# An antibody Fv against a Spirosomataceae nucleotidyltransferase, swap by swap

Our starting design was an antibody Fv, modelled against a patch of helices, strands and loops on a nucleotidyltransferase from Spirosomataceae. All the structures and outcomes here were computed predictions, and none was checked by experiment.

The target sequence: MHTRTINIIRNYFRNKPVRKAYIFGSYARNEQSKDSDLDILVDIDSNENVSLFEFGRMLEDLKELLKVDIDLVAEDGLSKHIKPFIDKDKILIYER

The starting design: VH: EVQLVESGGGLVKPGGSLKLSCAASGFTFSKSYMSWVRQTPEKRLEWVAMINTKGYMIYYPDSVKGRFTISRDNAKNTLYLQMSSLRSEDTAMYYCARLELMKAFDYWGQGTLVTVSS VL: DIQMTQSPASQSASLGESVTITCLASQTIDKYLAWYQQKPGKSPQLLIYAADKLLDGVPSRFSGSGSGTKFSFKISSLQAEDFVSYYCQQLNEEPLTFGGGTKLEIK

Here is the predicted structure of the unmutated complex.
Amino acid sequence: MHTRTINIIRNYFRNKPVRKAYIFGSYARNEQSKDSDLDILVDIDSNENVSLFEFGRMLEDLKELLKVDIDLVAEDGLSKHIKPFIDKDKILIYER
Amino acid sequence: EVQLVESGGGLVKPGGSLKLSCAASGFTFSKSYMSWVRQTPEKRLEWVAMINTKGYMIYYPDSVKGRFTISRDNAKNTLYLQMSSLRSEDTAMYYCARLELMKAFDYWGQGTLVTVSS
Amino acid sequence: DIQMTQSPASQSASLGESVTITCLASQTIDKYLAWYQQKPGKSPQLLIYAADKLLDGVPSRFSGSGSGTKFSFKISSLQAEDFVSYYCQQLNEEPLTFGGGTKLEIK
Repeated sequence: MHTRTINIIRNYFRNKPVRKAYIFGSYARNEQSKDSDLDILVDIDSNENVSLFEFGRMLEDLKELLKVDIDLVAEDGLSKHIKPFIDKDKILIYER
Repeated sequence: EVQLVESGGGLVKPGGSLKLSCAASGFTFSKSYMSWVRQTPEKRLEWVAMINTKGYMIYYPDSVKGRFTISRDNAKNTLYLQMSSLRSEDTAMYYCARLELMKAFDYWGQGTLVTVSS
Repeated sequence: DIQMTQSPASQSASLGESVTITCLASQTIDKYLAWYQQKPGKSPQLLIYAADKLLDGVPSRFSGSGSGTKFSFKISSLQAEDFVSYYCQQLNEEPLTFGGGTKLEIK
């Protein structure tokens, strides 16, 4: 994954209610195709109230900035069945 | 045209299990958040479950957490709700709904009736 | 959990009149509120999102307003098809809670 893409994501999250962000899935494993979603896991600051509207705004902003399909996943809603697989390949790209 | 068609409702005894299905068409199902919403006999609307595009992010209210499991099969354009340990207060019309994060529940199915009674 | 108190539970009105329905949130939900219409025997249909934004195709006689904790839904010049049920819903945080509903009946 290109350093420029990572820096765009880092810059985007600096003024958002996000404590940590990770890449996971095919992009983290360098297995992506042109149709692959960029999978981003976020740890939302628990002191912030993040609405569905604001979450959806972050998703759309990242799609526009990166020109790829984005899948944005909040850690507090992460499925127990999927978590071990995500934890195995996730890469920390942003921390507050 | 967006279509959501629920099935699998019926009569079940307390403590029983039932699996609901929702067939989706007319939109890219794999890129949409989906939810189940139920309406009680008293006409109250209650959100029951939400699942993101790939099934990695899932939320439930406390009233059903641990008893209900939402899932999806994007290859079949189908949403599921596995219900277990059913109680009389779970009696409701169950709707499949599409969630638009910057709007609300913009499309609903016709519903499937679940009756929990001895 | 955010509780949504919707009032009135029922309302009678005549054709051509205007009515206002209110939802109060137990804590601020900013503008993240939707209004739904439900005809008898049918599923709910979205009319308004983000407190005041009409969905495409919804007649202009429907309007919404408010922010924070107090929200209003107004129907101007009531038509026969408007005498059905209406619900608000907050989308600020899970659980995504609904108001108790308002049944509008023709006088």

I'll mark the antibody's heavy and light chain residues with H: and L:, and leave target residues without a prefix. Numbering runs sequentially along each chain.

Let's look at how the Fv sat. In CDR-H2, H:Y56, H:M57 and H:Y59 lay across a surface that included F24, F55, V73, G77 and I82. Nearby, H:K31 and H:K54 formed salt bridges with target aspartates, while H:N52 and H:T53 hydrogen-bonded to D71. CDR-H3 and the light chain gathered around the target helix carrying L52 and F53.

In each round, a script made one swap in the best design so far, which I'll call the parent sequence.

## The heavy chain loops

We began with Y to M at position H:33, in CDR-H1. Per the model, this probably lowered affinity for the target sharply. The tyrosine had only grazed F55 and L72, yet with methionine the Fv could not be placed with confidence. Such light contacts hardly explained the loss, though the ring may have helped support the neighbouring loops.

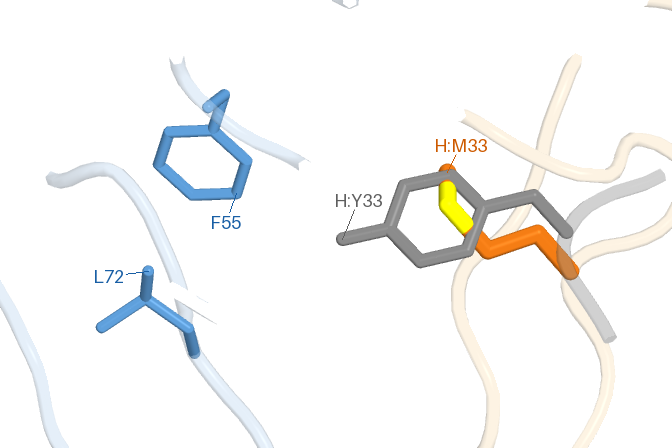
Y to M at position H:33, with the old side chain in gray, the new one in orange, and target residues F55 and L72 in blue. Here and below, any dashes link polar atoms that lie close in one sampled model; the text follows the consensus of the predictions, so the two can differ.

Next came N to L at position H:52, in CDR-H2. Against the parent sequence, it likely lost heavily on predicted binding. The asparagine had hydrogen-bonded to D71, on a target strand, and the variant had no reliable docking arrangement. A leucine side chain cannot donate that bond, so it may have left the carboxylate facing a greasy neighbour.

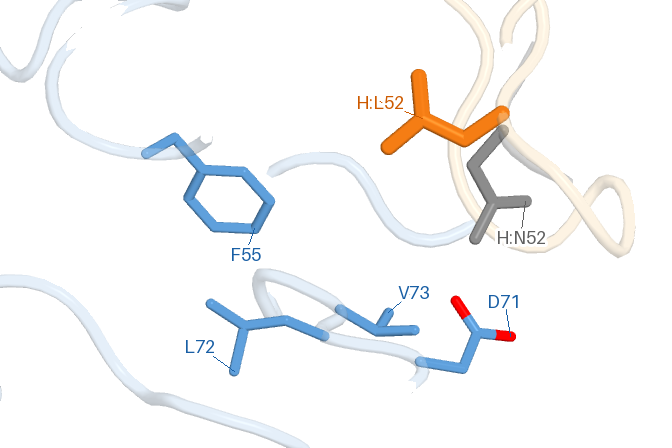
N to L at position H:52, with target residues F55, D71, L72 and V73.

The third round modelled L to M at position H:101, in CDR-H3, and it appeared to impair binding severely. The leucine had rested against L52 and G56, its backbone hydrogen-bonded to that of F53. With methionine, the complex became too uncertain to read. Both residues are hydrophobic, so perhaps the helix needed leucine's branched shape.

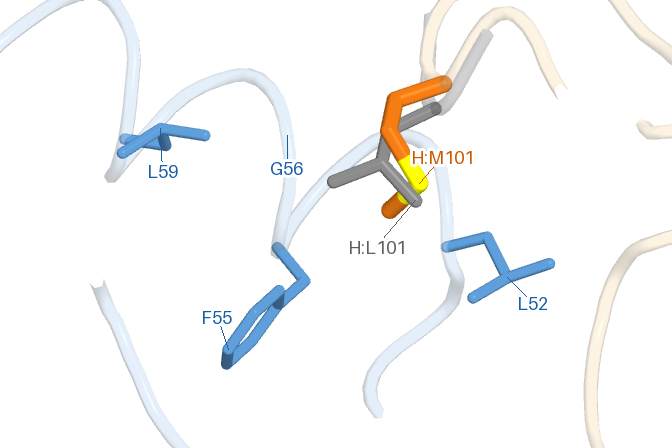
L to M at position H:101, with target residues L52, F55, G56 and L59.

One residue along, the swap was M to G at position H:102. According to the model, it probably reduced affinity. Methionine had covered F53, G56 and R57, whereas glycine only brushed F53, and H:L99 also came away from L52. Removing the side chain presumably left that stretch of helix poorly covered.

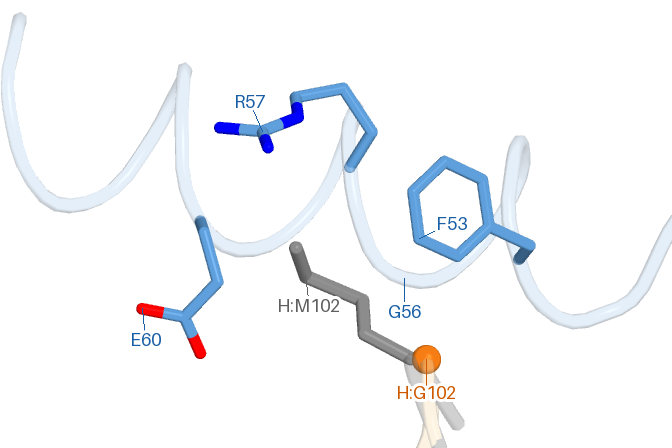
M to G at position H:102, with target residues F53, G56, R57 and E60.

Back in CDR-H2, M to W at position H:57 likely fell far behind the parent sequence in predicted binding. The methionine had nestled among F55, V73, A74 and G77, and the tryptophan variant gave no trustworthy placement. My reading is that a large, rigid ring could not fit a space that suited a slender, flexible chain.

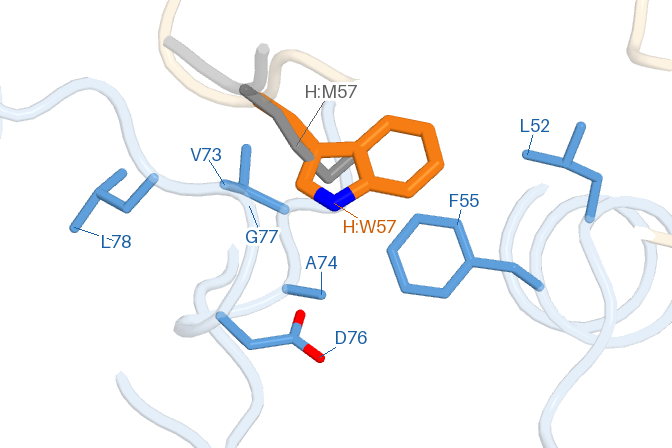
M to W at position H:57, with surrounding target residues including F55, V73, A74 and G77.

## The light chain beside L52 and F53

With the starting design still the parent sequence, the next swap modelled was Y to S at position L:32, in CDR-L1, and it appeared to weaken binding. Tyrosine had lain against S51 and F53, but serine scarcely reached F53. The heavy chain shifted too: H:Y33 picked up L59, for example, while H:L99 let go of L52 and H:L101 of G56. The new contacts apparently did not make up for losing a ring beside F53.

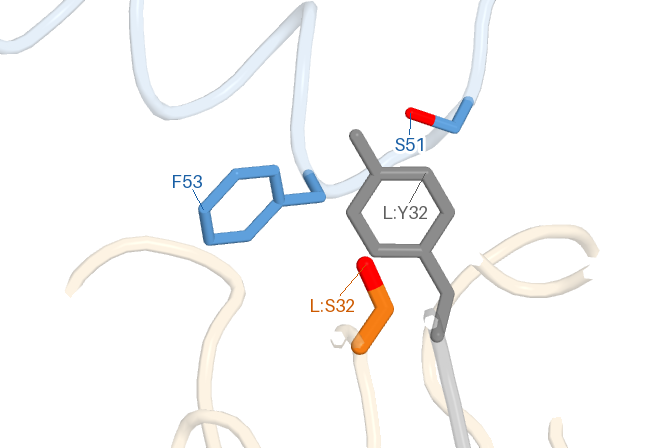
Y to S at position L:32, with target residues S51 and F53.

Round seven brought L to R at position L:91, in CDR-L3. Per the model, this probably boosted affinity greatly. Arginine leaned on L52, as leucine had. Elsewhere, L:Y32 gained a hydrogen bond to E54, and H:T53 lost its bond to D71.

That exchange did not obviously explain so large a gain. Arginine has a hydrocarbon stem for packing and a positive tip that may have suited the acidic E54 nearby, although no salt bridge appeared. This variant became the parent sequence.

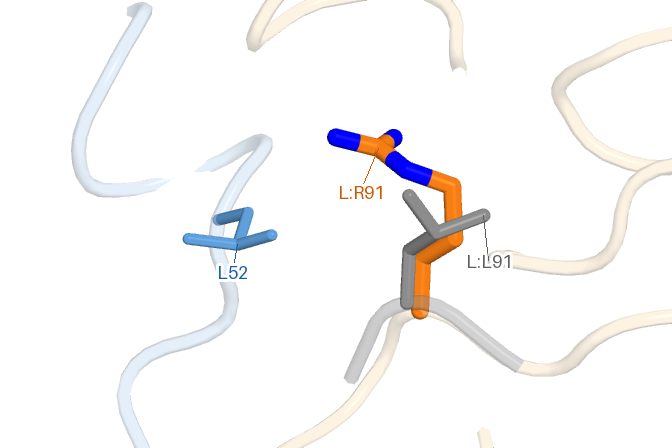
L to R at position L:91, with target residue L52.

## CDR-H2 and the CDR3 loops

Then came Y to S at position H:56. Against the new parent sequence, it likely lost by a wide margin on computed binding. The tyrosine had packed against F24, V73 and I82. Serine kept the backbone hydrogen bond with S79 and added a bond to D71, but gave up that hydrophobic packing. H:K54 also stopped packing against D37, and L:R91 against L52. The polar bond seemed a poor trade for the ring.

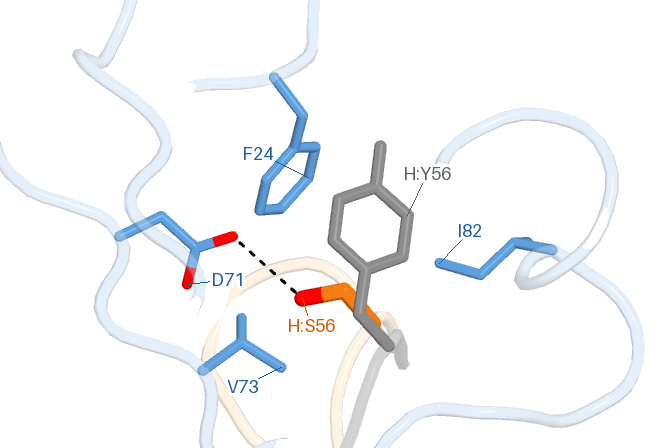
Y to S at position H:56, with target residues F24, D71, V73 and I82.

What was modelled in round nine was I to Q at position H:58, and it appeared to impair binding badly. Glutamine preserved isoleucine's backbone bond with G77 and even added contact with S79, so the local picture offered no explanation. Farther off, H:T53 regained D71 and L:R91 reached F53, while the hydrogen bonds from H:Y59 to the G77 backbone and from L:Y32 to E54 disappeared. Possibly the branched isoleucine had helped hold CDR-H2 in shape.

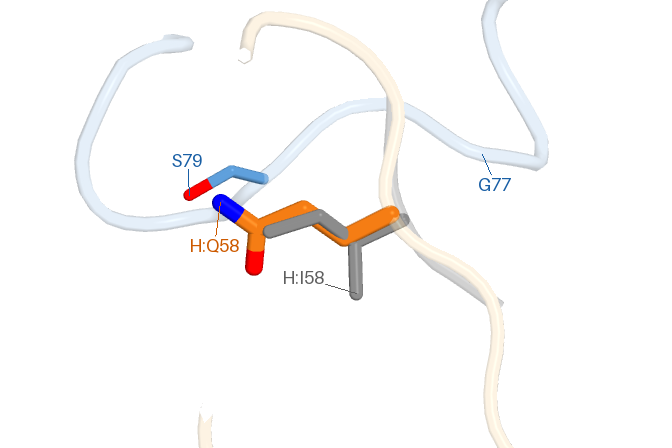
I to Q at position H:58, with target residues G77 and S79.

In CDR-L3, the next swap was R to Y at position L:91, which the model suggested cut affinity steeply. Tyrosine sat against F53, where arginine had met L52. L:N92 gained a backbone bond with L52 and H:T53 a bond to D71, but H:Y59 lost its bond to G77 and L:Y32 its bond to E54. With both leucine and tyrosine well behind arginine, charge or flexible reach seemed to count for more here than hydrophobic bulk.

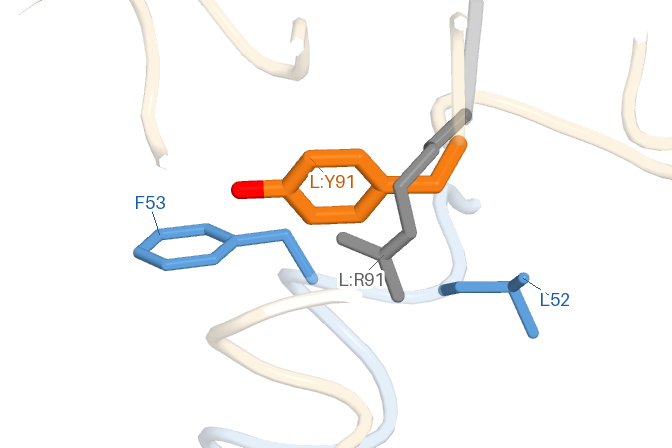
R to Y at position L:91, with target residues L52 and F53.

Round eleven repeated M to G at position H:102, now alongside L:R91. Against the parent sequence, it likely lost a great deal of predicted binding. Without the methionine lying over F53, G56 and R57, no convincing complex emerged this time. That side chain therefore seemed to matter in both backgrounds.

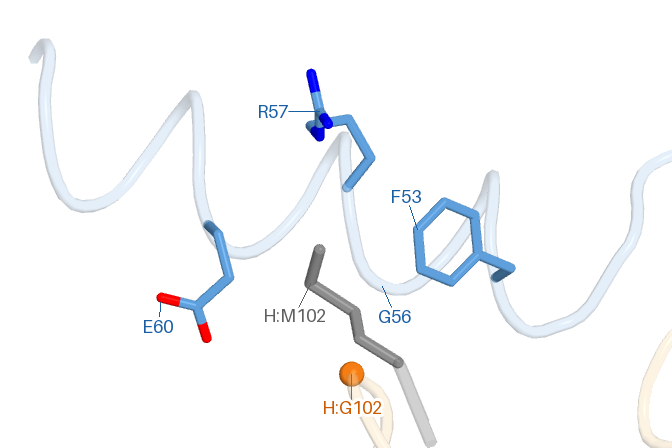
M to G at position H:102 in round eleven, with target residues F53, G56, R57 and E60.

The following round modelled Y to V at position H:56, and it appeared to weaken binding greatly. Valine retained tyrosine's contacts with V73 and I82, along with the backbone bond to S79, but no longer packed against F24. The bonds from H:Y59 to G77 and L:Y32 to E54 went as well. Hydrophobic character alone was apparently not enough.

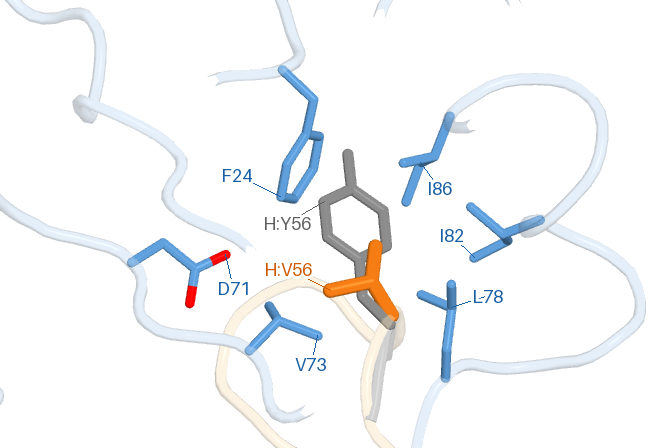
Y to V at position H:56, with target residues including F24, V73 and I82.

Further along CDR-H2 came Y to S at position H:59. Per the model, it probably lowered affinity by a large amount. Tyrosine had lain over D76 and G77, hydrogen-bonding to D76 and to the backbone of G77. Serine made no lasting contact with the target, although L:R91 picked up F53. Both side chains carry a hydroxyl, but serine presumably lacked the length to deliver it.

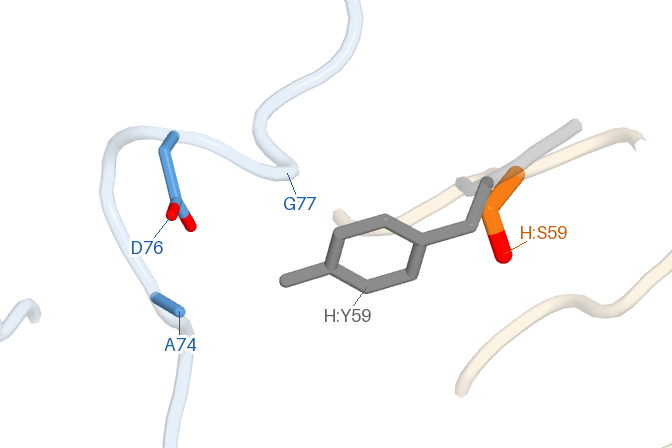
Y to S at position H:59, with target residues A74, D76 and G77.

Then we had Y to H at position H:56. Against the parent sequence, it likely tied on predicted binding. Histidine held on to F24, I82 and the S79 backbone, and exchanged packing against V73 for a hydrogen bond to D71. H:K54's packing against D37 and L:Y32's bond to E54 were lost with little net effect.

Notice that tyrosine and histidine both packed against F24, while serine and valine did not, which suggested that an aromatic ring was the useful feature. The parent sequence kept its tyrosine.

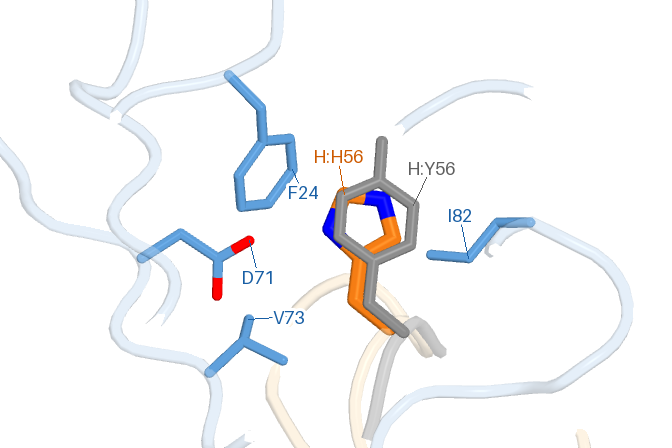
Y to H at position H:56, with target residues F24, D71, V73 and I82.

## Around S51, L52 and I82

Over in CDR-L1, the swap modelled was Y to H at position L:32, and it appeared to enhance binding. Tyrosine had touched S51, F53 and E54, with a hydrogen bond to E54. Histidine stayed against S51 and F53 and bonded to S51 instead. The smaller ring may have placed its polar group more comfortably while keeping the packing that serine had lost. L:H32 was carried forward with L:R91.

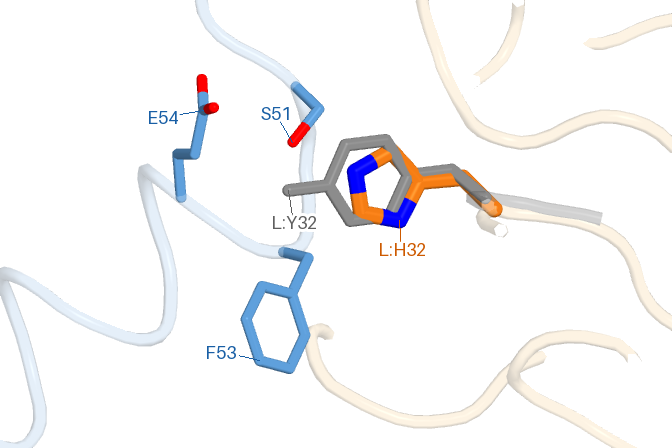
Y to H at position L:32, with target residues S51, F53 and E54.

Round sixteen brought E to Y at position L:94, in CDR-L3. By the model's estimate, this probably raised affinity. Glutamate had found no stable partner on the target, whereas tyrosine settled against L52. Meanwhile, H:M50 and L:R91 lost their packing with that leucine. The ring may have covered L52 better, and removing a negative charge near an acidic target may also have helped. L:Y94 joined the parent sequence.

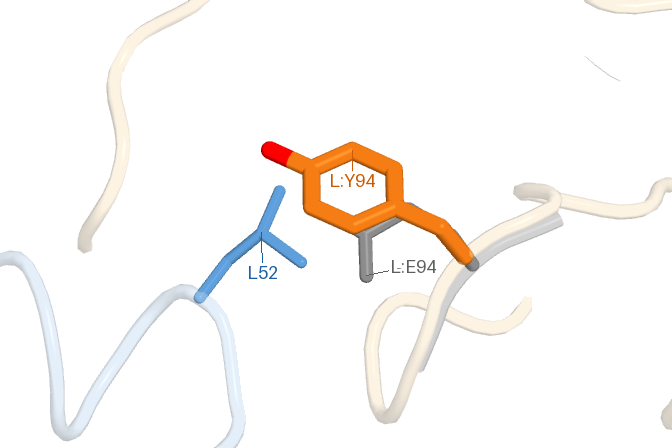
E to Y at position L:94, with target residue L52.

In CDR-H2, the next swap was G to V at position H:55. Against the parent sequence, it likely lost on predicted binding. Glycine had only skimmed S79 and I82, and valine packed properly against I82. However, L:D30 now sat close to E54, bringing like charges together. That repulsion, or strain in a turn that had relied on glycine's flexibility, could have outweighed the added contact. The glycine stayed.

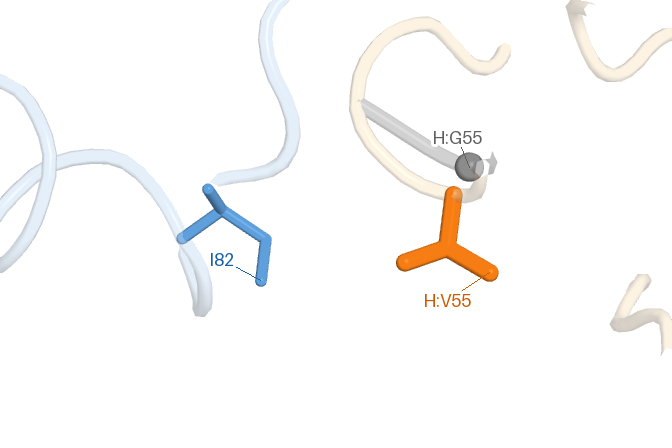
G to V at position H:55, with target residue I82.

## The whole interface

The best design overall carried three light chain swaps: Y to H at position L:32, L to R at position L:91 and E to Y at position L:94. It was predicted to bind far better than the starting design, and its interface was modelled with confidence.

The final design: VH: EVQLVESGGGLVKPGGSLKLSCAASGFTFSKSYMSWVRQTPEKRLEWVAMINTKGYMIYYPDSVKGRFTISRDNAKNTLYLQMSSLRSEDTAMYYCARLELMKAFDYWGQGTLVTVSS VL: DIQMTQSPASQSASLGESVTITCLASQTIDKHLAWYQQKPGKSPQLLIYAADKLLDGVPSRFSGSGSGTKFSFKISSLQAEDFVSYYCQQRNEYPLTFGGGTKLEIK

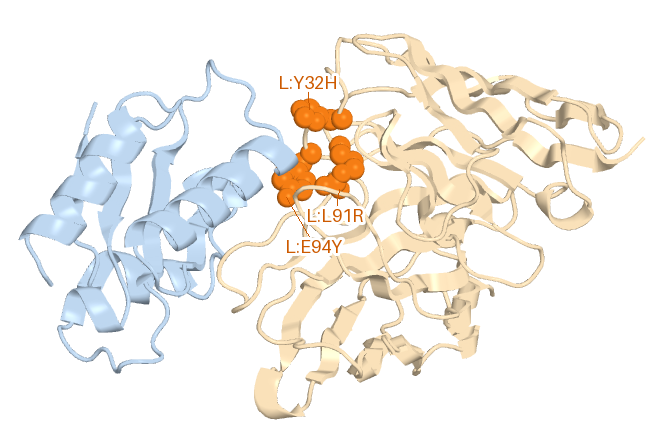
The whole final complex, with the target in pale blue, the binder in pale orange and the side chains that differ from the start as orange spheres.

So what did this target want from a binder? Across CDR-H2, the predictions favored an aromatic ring at H:56 against F24, a flexible methionine at H:57, and a tyrosine at H:59 long enough to reach D76 and G77. They also favored keeping H:G55 and H:I58, perhaps for loop shape, and the hydrogen bond donor H:N52 opposite D71. H:K31 and H:K54 paired with the acidic patch of D37, D39 and D69, though neither was varied.

At the helix carrying L52 and F53, the predictions favored hydrophobic cover from H:L101 and H:M102, a small polar ring at L:32 and a tyrosine at L:94. Arginine at L:91 and tyrosine at H:33 were strongly preferred too, for reasons their direct contacts left unclear.

The changes to avoid, on these predictions, were shrinking a packing side chain to serine or glycine, putting a bulky ring at H:57, and replacing the donor at H:52 with a hydrophobic residue. Even a mild-looking swap at H:101, or an added contact at H:55 or H:58, came with weaker predicted binding.